Recognition of GcvH by a helical minibinder

The starting design is a 64-residue minibinder that lays two helices against the glycine cleavage system protein GcvH from Christensenella.

Target sequence: MNAPENLRYTQTHEWIAFTQDGKAKIGITDYAQQVLGDVVYVSLPHSGEEYKKGDIFADVESVKTEAEIYMPMDGKILTANMALVEQPQRVNEDAYGSWLVEVRGLKDEGLLGAAEYEKFVEALSTNG

Starting binder sequence: NFLRQLPVPEYAAIEDPTKDFLRDAIKEAEENGLTEAAERIKAIFEEVRKEFVDYLLEKRAAAQ

Predicted complex (target, then binder):
């Protein structure tokens, strides 16, 4: 596992990239895309929609299953990455470059760093 | 199949609420102890999902 050190993570396998002006991008981790397999569709929210922590804000459809994607904390959707709707396999090809949404309102609090996330993922295999 | 004639966004706009309906039906059947009905509805859900996946794979292949 090579989780980027500059990102933050959740136990439901979302990554968060905090950018400028109170904005952040959210996607799914490389581990998540490996578990899902071949991604064939992403269902993304509309700009302006507001979500609470734990709400499902997106869905990812793969050949094997469907995954619901959870909002890591209260936030407002600024932009959905419509390029992923056109080429959903980009999630498999480059998980950390394939942001789903850009949001406002997220804070770098209560999130996992890369090392903590990698330990969490390793523990899933051991407790298996 | 009528749905396979639709562009992806329009098929998805039908498929998403159909899956939501089926999930709600599964939950209601389970809450009422209707185990066999719940299993049949789960099978229908999986068929709906697989049809959408097959359609998406066909659209991806045609776009190359």
């Amino acid at each position: 596992m090579n989780a980027p050190e500059n990102l933050r993570y959740t136990q439901t396998h979302e990554w968060i990239a905090f950018t400028q002006d109170g904005k952040a991008k959210i996607g799914i981790t490389d581990y998540a895309q490996q578990v899902l397999g071949d991604v064939v569709y992403v269902s993304l929210p509309h700009s302006g929609e507001e979500y609470k922590k734990g709400d499902i804000f997106a869905d990812v459809e793969s050949v094997k299953t469907e995954a619901e994607i959870y909002m890591p904390m209260d936030g407002k959707i600024l932009t959905a990455n419509m390029a992923l709707v056109e080429q959903p396999q980009r999630v498999n090809e480059d998980a950390y470059g394939s942001w789903l949404v850009e949001v406002r309102g997220l804070k770098d609090e209560g999130l996992l760093g890369a090392a903590e996330y990698e330990k969490f993922v390793e523990a899933l295999s051991t407790n298996g | 199949n009528f749905l396979r004639q639709l562009p992806v966004p329009e098929y998805a706009a039908i498929e998403d609420p159909t899956k939501d309906f089926l999930r709600d039906a599964i939950k209601e059947a389970e809450e009422n102890g209707l185990t066999e009905a719940a299993e049949r509805i789960k099978a229908i859900f999986e068929e709906v999902r697989k049809e959408f996946v097959d359609y998406l794979l066909e659209k991806r292949a045609a776009a190359q």

From the binder's first helix, Ala12 rests on target Tyr41, Glu15 lies near target Glu61, and Lys19 and Arg23 form salt bridges with a group of target glutamates (Glu61, Glu66 and Glu68). From the second helix, Arg49 reaches the target segment from Glu61 to Thr65, and Arg60 reaches target Asp38 and Val39. Between these arginines, binder Phe52, Val53, Leu56 and Leu57 cover a patch formed mainly by target Val40, Tyr41 and Val63.

Every structure and binding outcome described here is computed, and none has been measured. Each step makes one mutation in the baseline, meaning the best binder so far.

1. Relative to the baseline, p.Arg49His makes the predicted interaction with the target much weaker. Arg49, in the second helix, packs against target Glu61 and Thr65, forms a salt bridge with Glu61, and hydrogen-bonds to the backbone of Ser62, Val63 and Lys64. The variant has no reliable docked arrangement. Histidine is shorter and mostly uncharged, so it probably cannot serve the carboxylate and the backbone together.

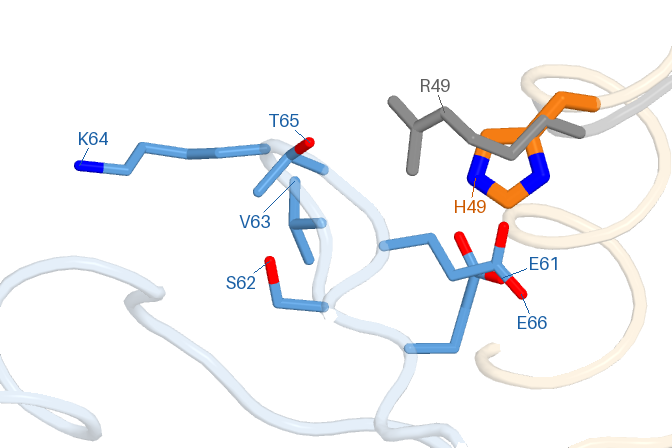
The p.Arg49His variant is laid onto the baseline pose beside target Glu61 to Glu66, with the old side chain gray, the new one orange and target residues blue. In every panel, a dashed line is a polar contact in that particular model; the text goes by what most predictions agree on, which may be fewer bonds.

2. If p.Leu57Val is made, the binder is expected to bind less well. Leu57, late in the second helix, lies against target Val40 and Val63, and with valine the placement of the binder becomes uncertain. Valine is still hydrophobic, but its shorter reach and lower helix propensity may both count against it.

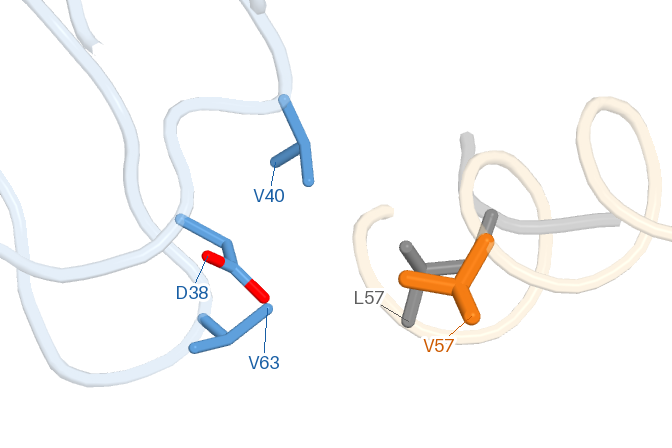
The p.Leu57Val mutation is shown with target Asp38, Val40 and Val63.

3. The mutation modeled here is p.Arg49Gln, and it appears to impair binding severely. No dependable pose replaces the one in which Arg49 engages target Glu61 and the adjoining backbone. Glutamine can donate hydrogen bonds, which suggests that polarity is insufficient without arginine's length and charge.

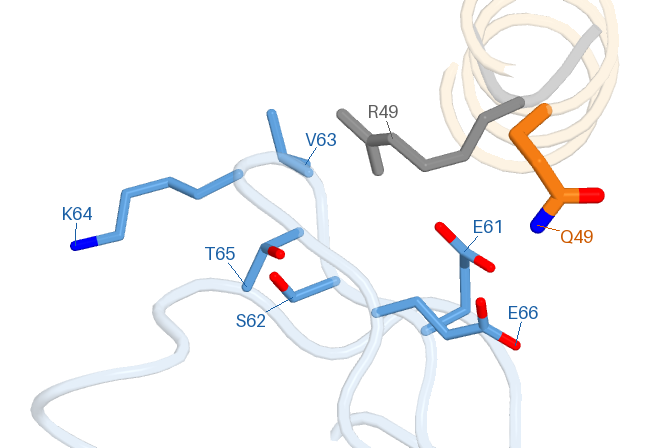
The p.Arg49Gln variant is superimposed on the baseline pose near target Glu61 to Glu66.

4. For the p.Arg60Glu variant, the computed strength of binding shrinks sharply. Arg60, near the end of the second helix, pairs with target Asp38 and hydrogen-bonds to the backbone of Val39. The variant cannot be placed with confidence. Reversing the charge presumably turns attraction to Asp38 into repulsion, and also removes the hydrogen-bond donor.

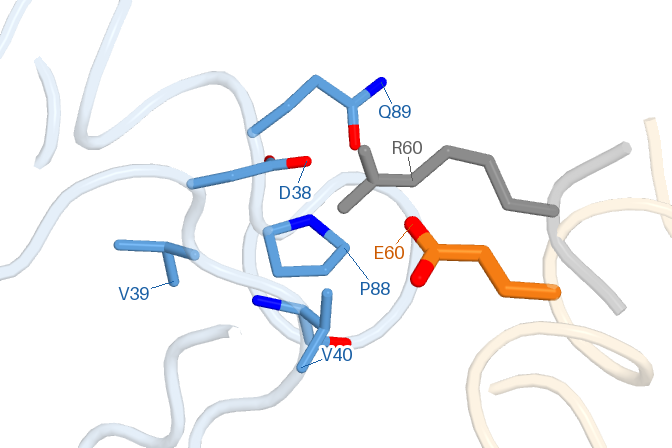
The p.Arg60Glu variant is overlaid on the baseline pose with target Asp38, Val39, Val40, Pro88 and Gln89.

5. The p.Glu15Tyr variant's predicted affinity is higher than the baseline's. Glu15, in the first helix, holds a negative charge close to target Glu61, whereas tyrosine packs on target Tyr41 and Glu61 and hydrogen-bonds to the latter. Binder Asp16 gains packing and a hydrogen bond with Tyr41. Binder Lys19 gives up its salt bridges to target Glu61 and Glu66 and settles against Asp59, while binder Val53 loses contact with Glu61. Relief of repulsion and the new aromatic packing probably both contribute. This variant becomes the baseline.

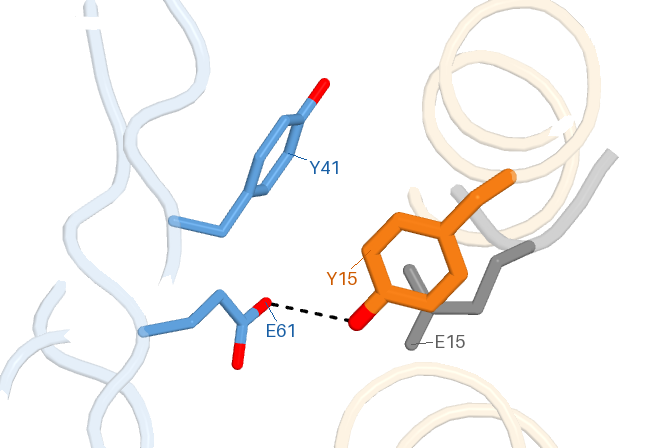
The p.Glu15Tyr mutation is shown with target Tyr41 and Glu61.

6. Relative to the baseline, p.Glu28Phe leaves the modeled interaction about as strong as before. Position 28 belongs to the first helix, and neither side chain keeps steady contact with the target. The added ring apparently has no target surface to cover, and the mutation is not retained.

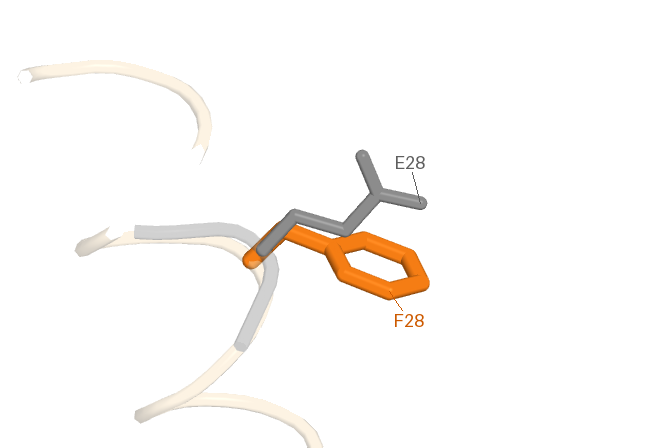
The p.Glu28Phe mutation is shown with no target residue near enough to draw.

7. With p.Leu34Asp, the binder is predicted to bind worse. Neither leucine nor aspartate at this loop position has a lasting contact with the target, so the contacts do not explain the loss. A disturbance of the binder's own packing is one possibility.

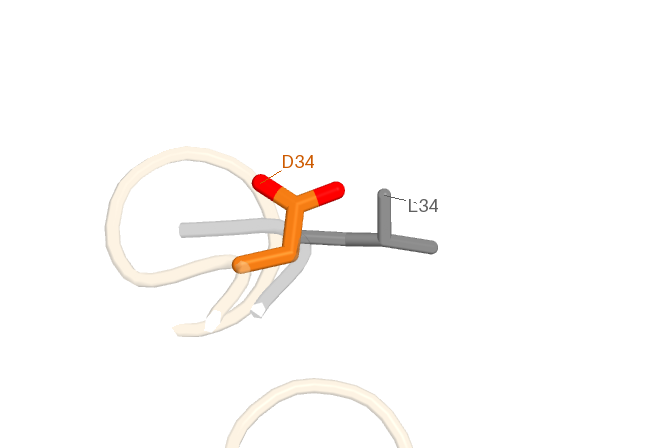
The p.Leu34Asp mutation is shown in its loop, with no target residue close enough to appear.

8. Modeling p.Leu56Phe indicates that it greatly impairs binding. Leu56, in the second helix, fits against target Val40 and Tyr41, and the variant finds no convincing pose. Since both side chains are hydrophobic, the likely difficulty is shape: a broad, rigid ring may not fit where leucine does.

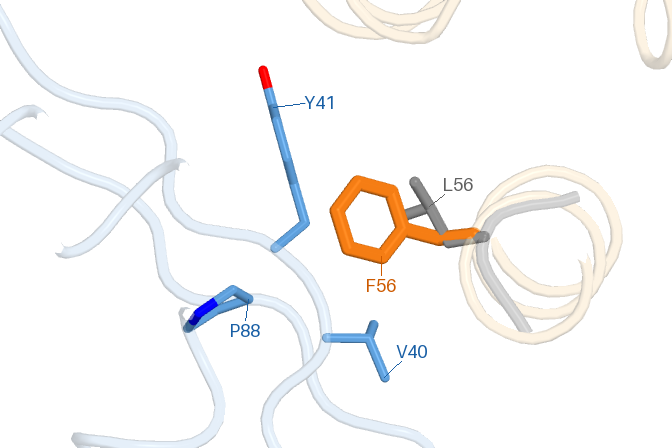
The p.Leu56Phe mutation is shown beside target Val40, Tyr41 and Pro88.

9. For the p.Arg60Leu variant, the predicted strength of binding falls. The salt bridge from Arg60 to target Asp38 disappears, and leucine makes no steady contact in its place. The penalty is smaller than with glutamate in step 4. Although the baselines differ, this is consistent with one cost for losing the positive charge and a further cost for reversing it.

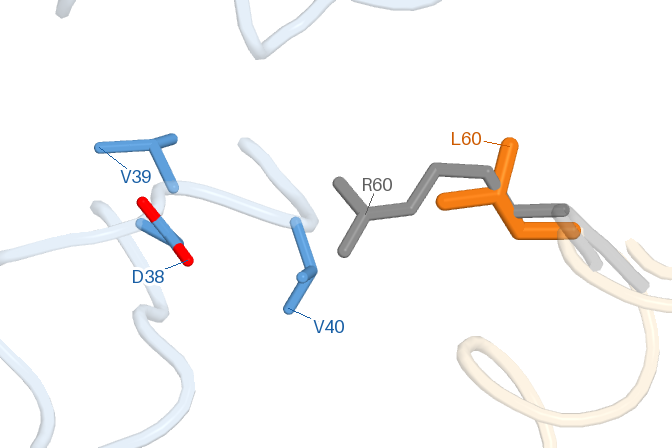
The p.Arg60Leu mutation is shown with target Asp38, Val39 and Val40.

10. The computed affinity of the p.Phe45Lys variant is far higher than that of the baseline. Phe45, in the second helix, has no stable contact with the target, but lysine forms a salt bridge with target Glu66. Binder Arg49 loses a hydrogen bond that it makes to the backbone of target Thr65 in the baseline. The gain plausibly comes from giving another partner to Glu66, which lost its pairing with binder Lys19 in step 5. Lys45 joins Tyr15 in the baseline.

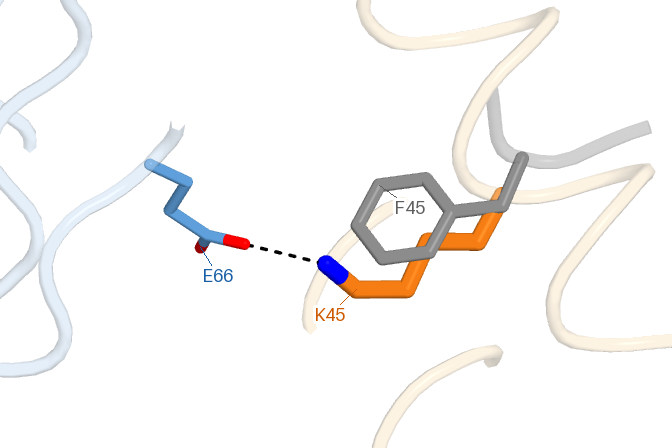
The p.Phe45Lys mutation is shown with target Glu66.

11. Compared with the baseline, p.Lys19Arg makes the predicted interaction stronger. Lys19, in the first helix, packs on target Asp59 and forms a salt bridge with it. Arginine preserves these contacts and adds a hydrogen bond to target Ser43. Its broad guanidinium group seems better able to engage neighboring acceptors than lysine's amino group. Arg19 is carried forward.

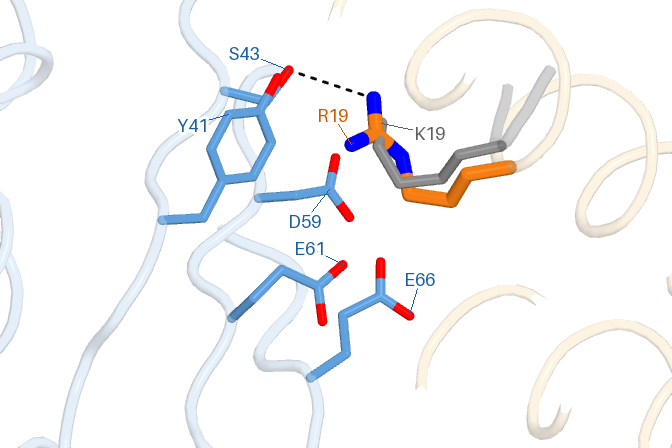
The p.Lys19Arg mutation is shown among target Tyr41, Ser43, Asp59, Glu61 and Glu66.

12. If p.Arg49Gln is made in this newer baseline, the binder is expected to bind worse. Arg49 here pairs with target Glu61 and hydrogen-bonds to the backbone from Ser62 through Thr65, whereas glutamine only grazes Glu61 and Glu66. The loss is milder than in step 3 and the binder stays docked, perhaps because the mutations adopted since then collectively help hold it in place.

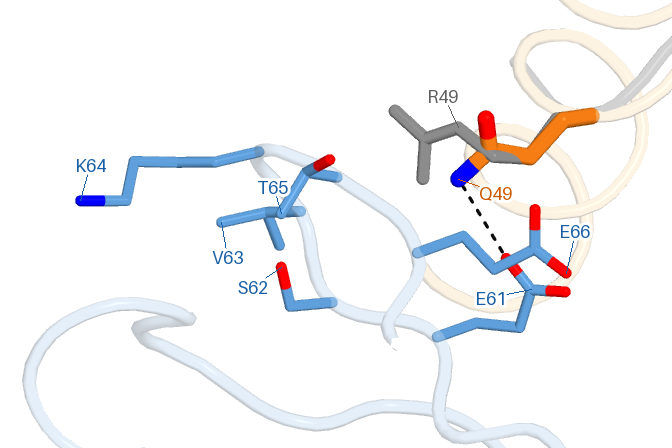
The p.Arg49Gln mutation is shown beside target Glu61 to Glu66.

13. The case modeled next is p.Arg49His, also in the newer baseline, and it appears to impair binding. Histidine keeps the packing on target Thr65 and the hydrogen bond to the Ser62 backbone, but loses the Glu61 salt bridge and the other backbone bonds. Binder Arg19 gains a salt bridge to target Glu61, and binder Val53 packs on target Val63. These adjustments apparently do not make up for the missing arginine.

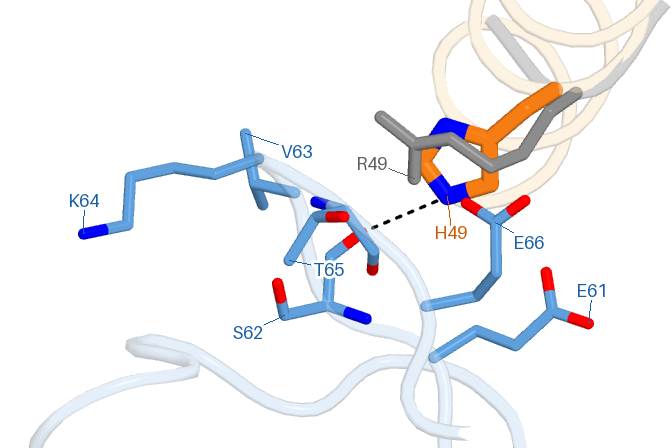
The p.Arg49His mutation is shown beside target Glu61 to Glu66.

14. For the p.Leu56Tyr variant, the modeled strength of binding drops steeply. Tyrosine packs on target Val40 and Tyr41, as leucine does, and adds a hydrogen bond to the backbone of target Val85. However, binder Leu57 leaves target Val63, and binder Arg60 loses its salt bridge with target Asp38. Taken with step 8, this suggests that an aromatic ring displaces the end of the second helix, costing more than a new hydrogen bond returns.

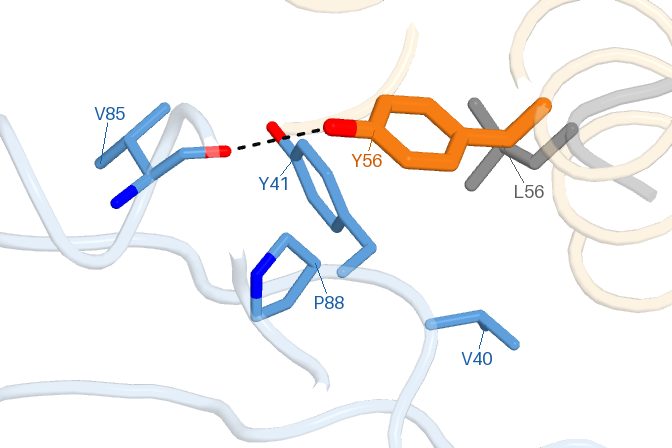
The p.Leu56Tyr mutation is shown with target Val40, Tyr41, Val85 and Pro88.

15. The predicted affinity of the p.Tyr15Asp variant is far below the baseline's. Tyr15 packs on target Tyr41 and Glu61 and hydrogen-bonds to Glu61, while the aspartate variant has no trustworthy pose. Removing the ring and returning a negative charge to this site probably undoes the benefits of step 5.

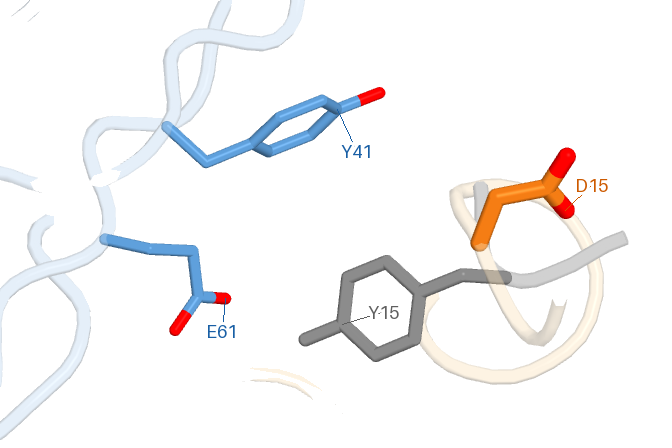
The p.Tyr15Asp mutation is shown with target Tyr41 and Glu61.

16. Relative to the baseline, p.Arg19Gln weakens the computed interaction. Arg19 engages target Ser43 and Asp59, but glutamine holds no steady contact with the target. Since lysine also pairs with Asp59, the position seems to call for a long, positively charged side chain.

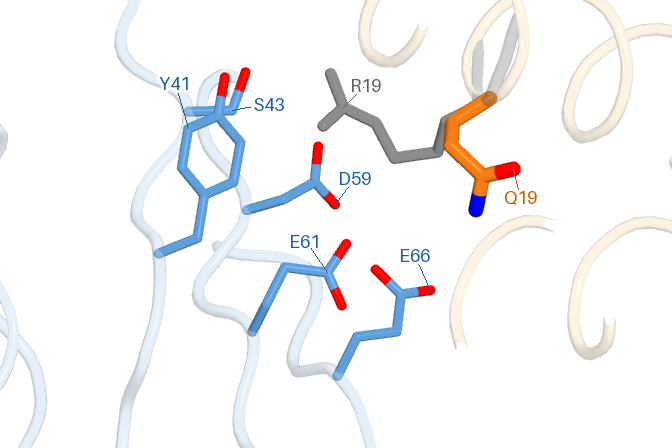
The p.Arg19Gln mutation is shown among target Tyr41, Ser43, Asp59, Glu61 and Glu66.

17. If p.Pro9Ala is made, the binder is expected to bind about equally well. Position 9 lies early in the first helix, and neither residue touches the target consistently. Proline's rigidity seems to matter little to recognition here, and the baseline is unchanged.

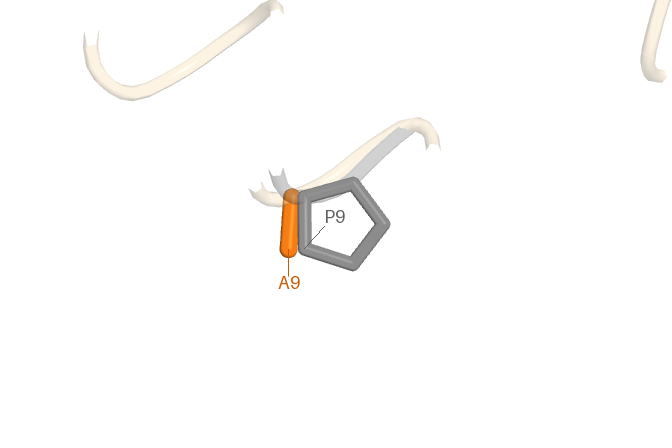
The p.Pro9Ala mutation is shown with no target residue within drawing range.

The best design overall is the baseline reached in step 11, carrying p.Glu15Tyr, p.Lys19Arg and p.Phe45Lys. Its interface is modeled with confidence, and it is predicted to bind far better than the starting design.

Final binder sequence: NFLRQLPVPEYAAIYDPTRDFLRDAIKEAEENGLTEAAERIKAIKEEVRKEFVDYLLEKRAAAQ

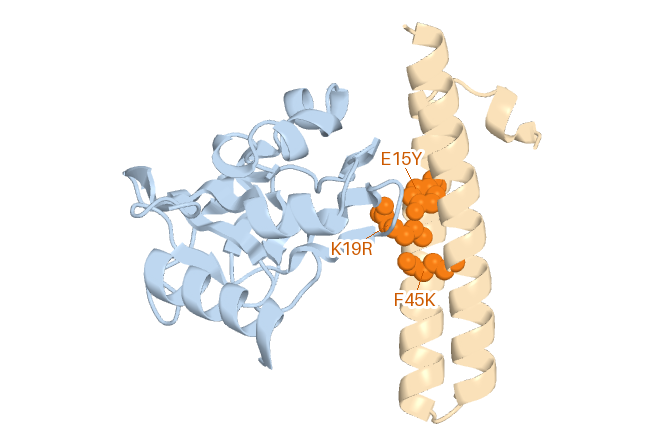
The whole final complex is shown with the target pale blue, the binder pale orange and the side chains that differ from the start as orange spheres.

Against this face of GcvH, the predictions favor closely fitted hydrophobic side chains bordered by positive charges. Binder Arg49 suits target Glu61 and the adjoining backbone, Lys45 suits Glu66, Arg19 suits Asp59 and Ser43, and Arg60 suits Asp38. The predictions also favor tyrosine at binder position 15, against target Tyr41 and Glu61, and leucines at positions 56 and 57, over target Val40, Tyr41 and Val63.

Other contacts in the final model are not tested by mutation. Binder Ala12, Asp16 and Phe52 meet target Tyr41, binder Val53 rests on target Val40, and binder Arg23 pairs with target Asp59, Glu66 and Glu68. Binder Asp20 remains close to the like charge of target Asp59.

The predictions argue against acidic side chains at binder positions 15 and 60, uncharged replacements for the arginines at 19, 49 and 60, aromatic rings at 56, and the shorter valine at 57. They also disfavor aspartate at 34, even though that position makes no steady contact with the target.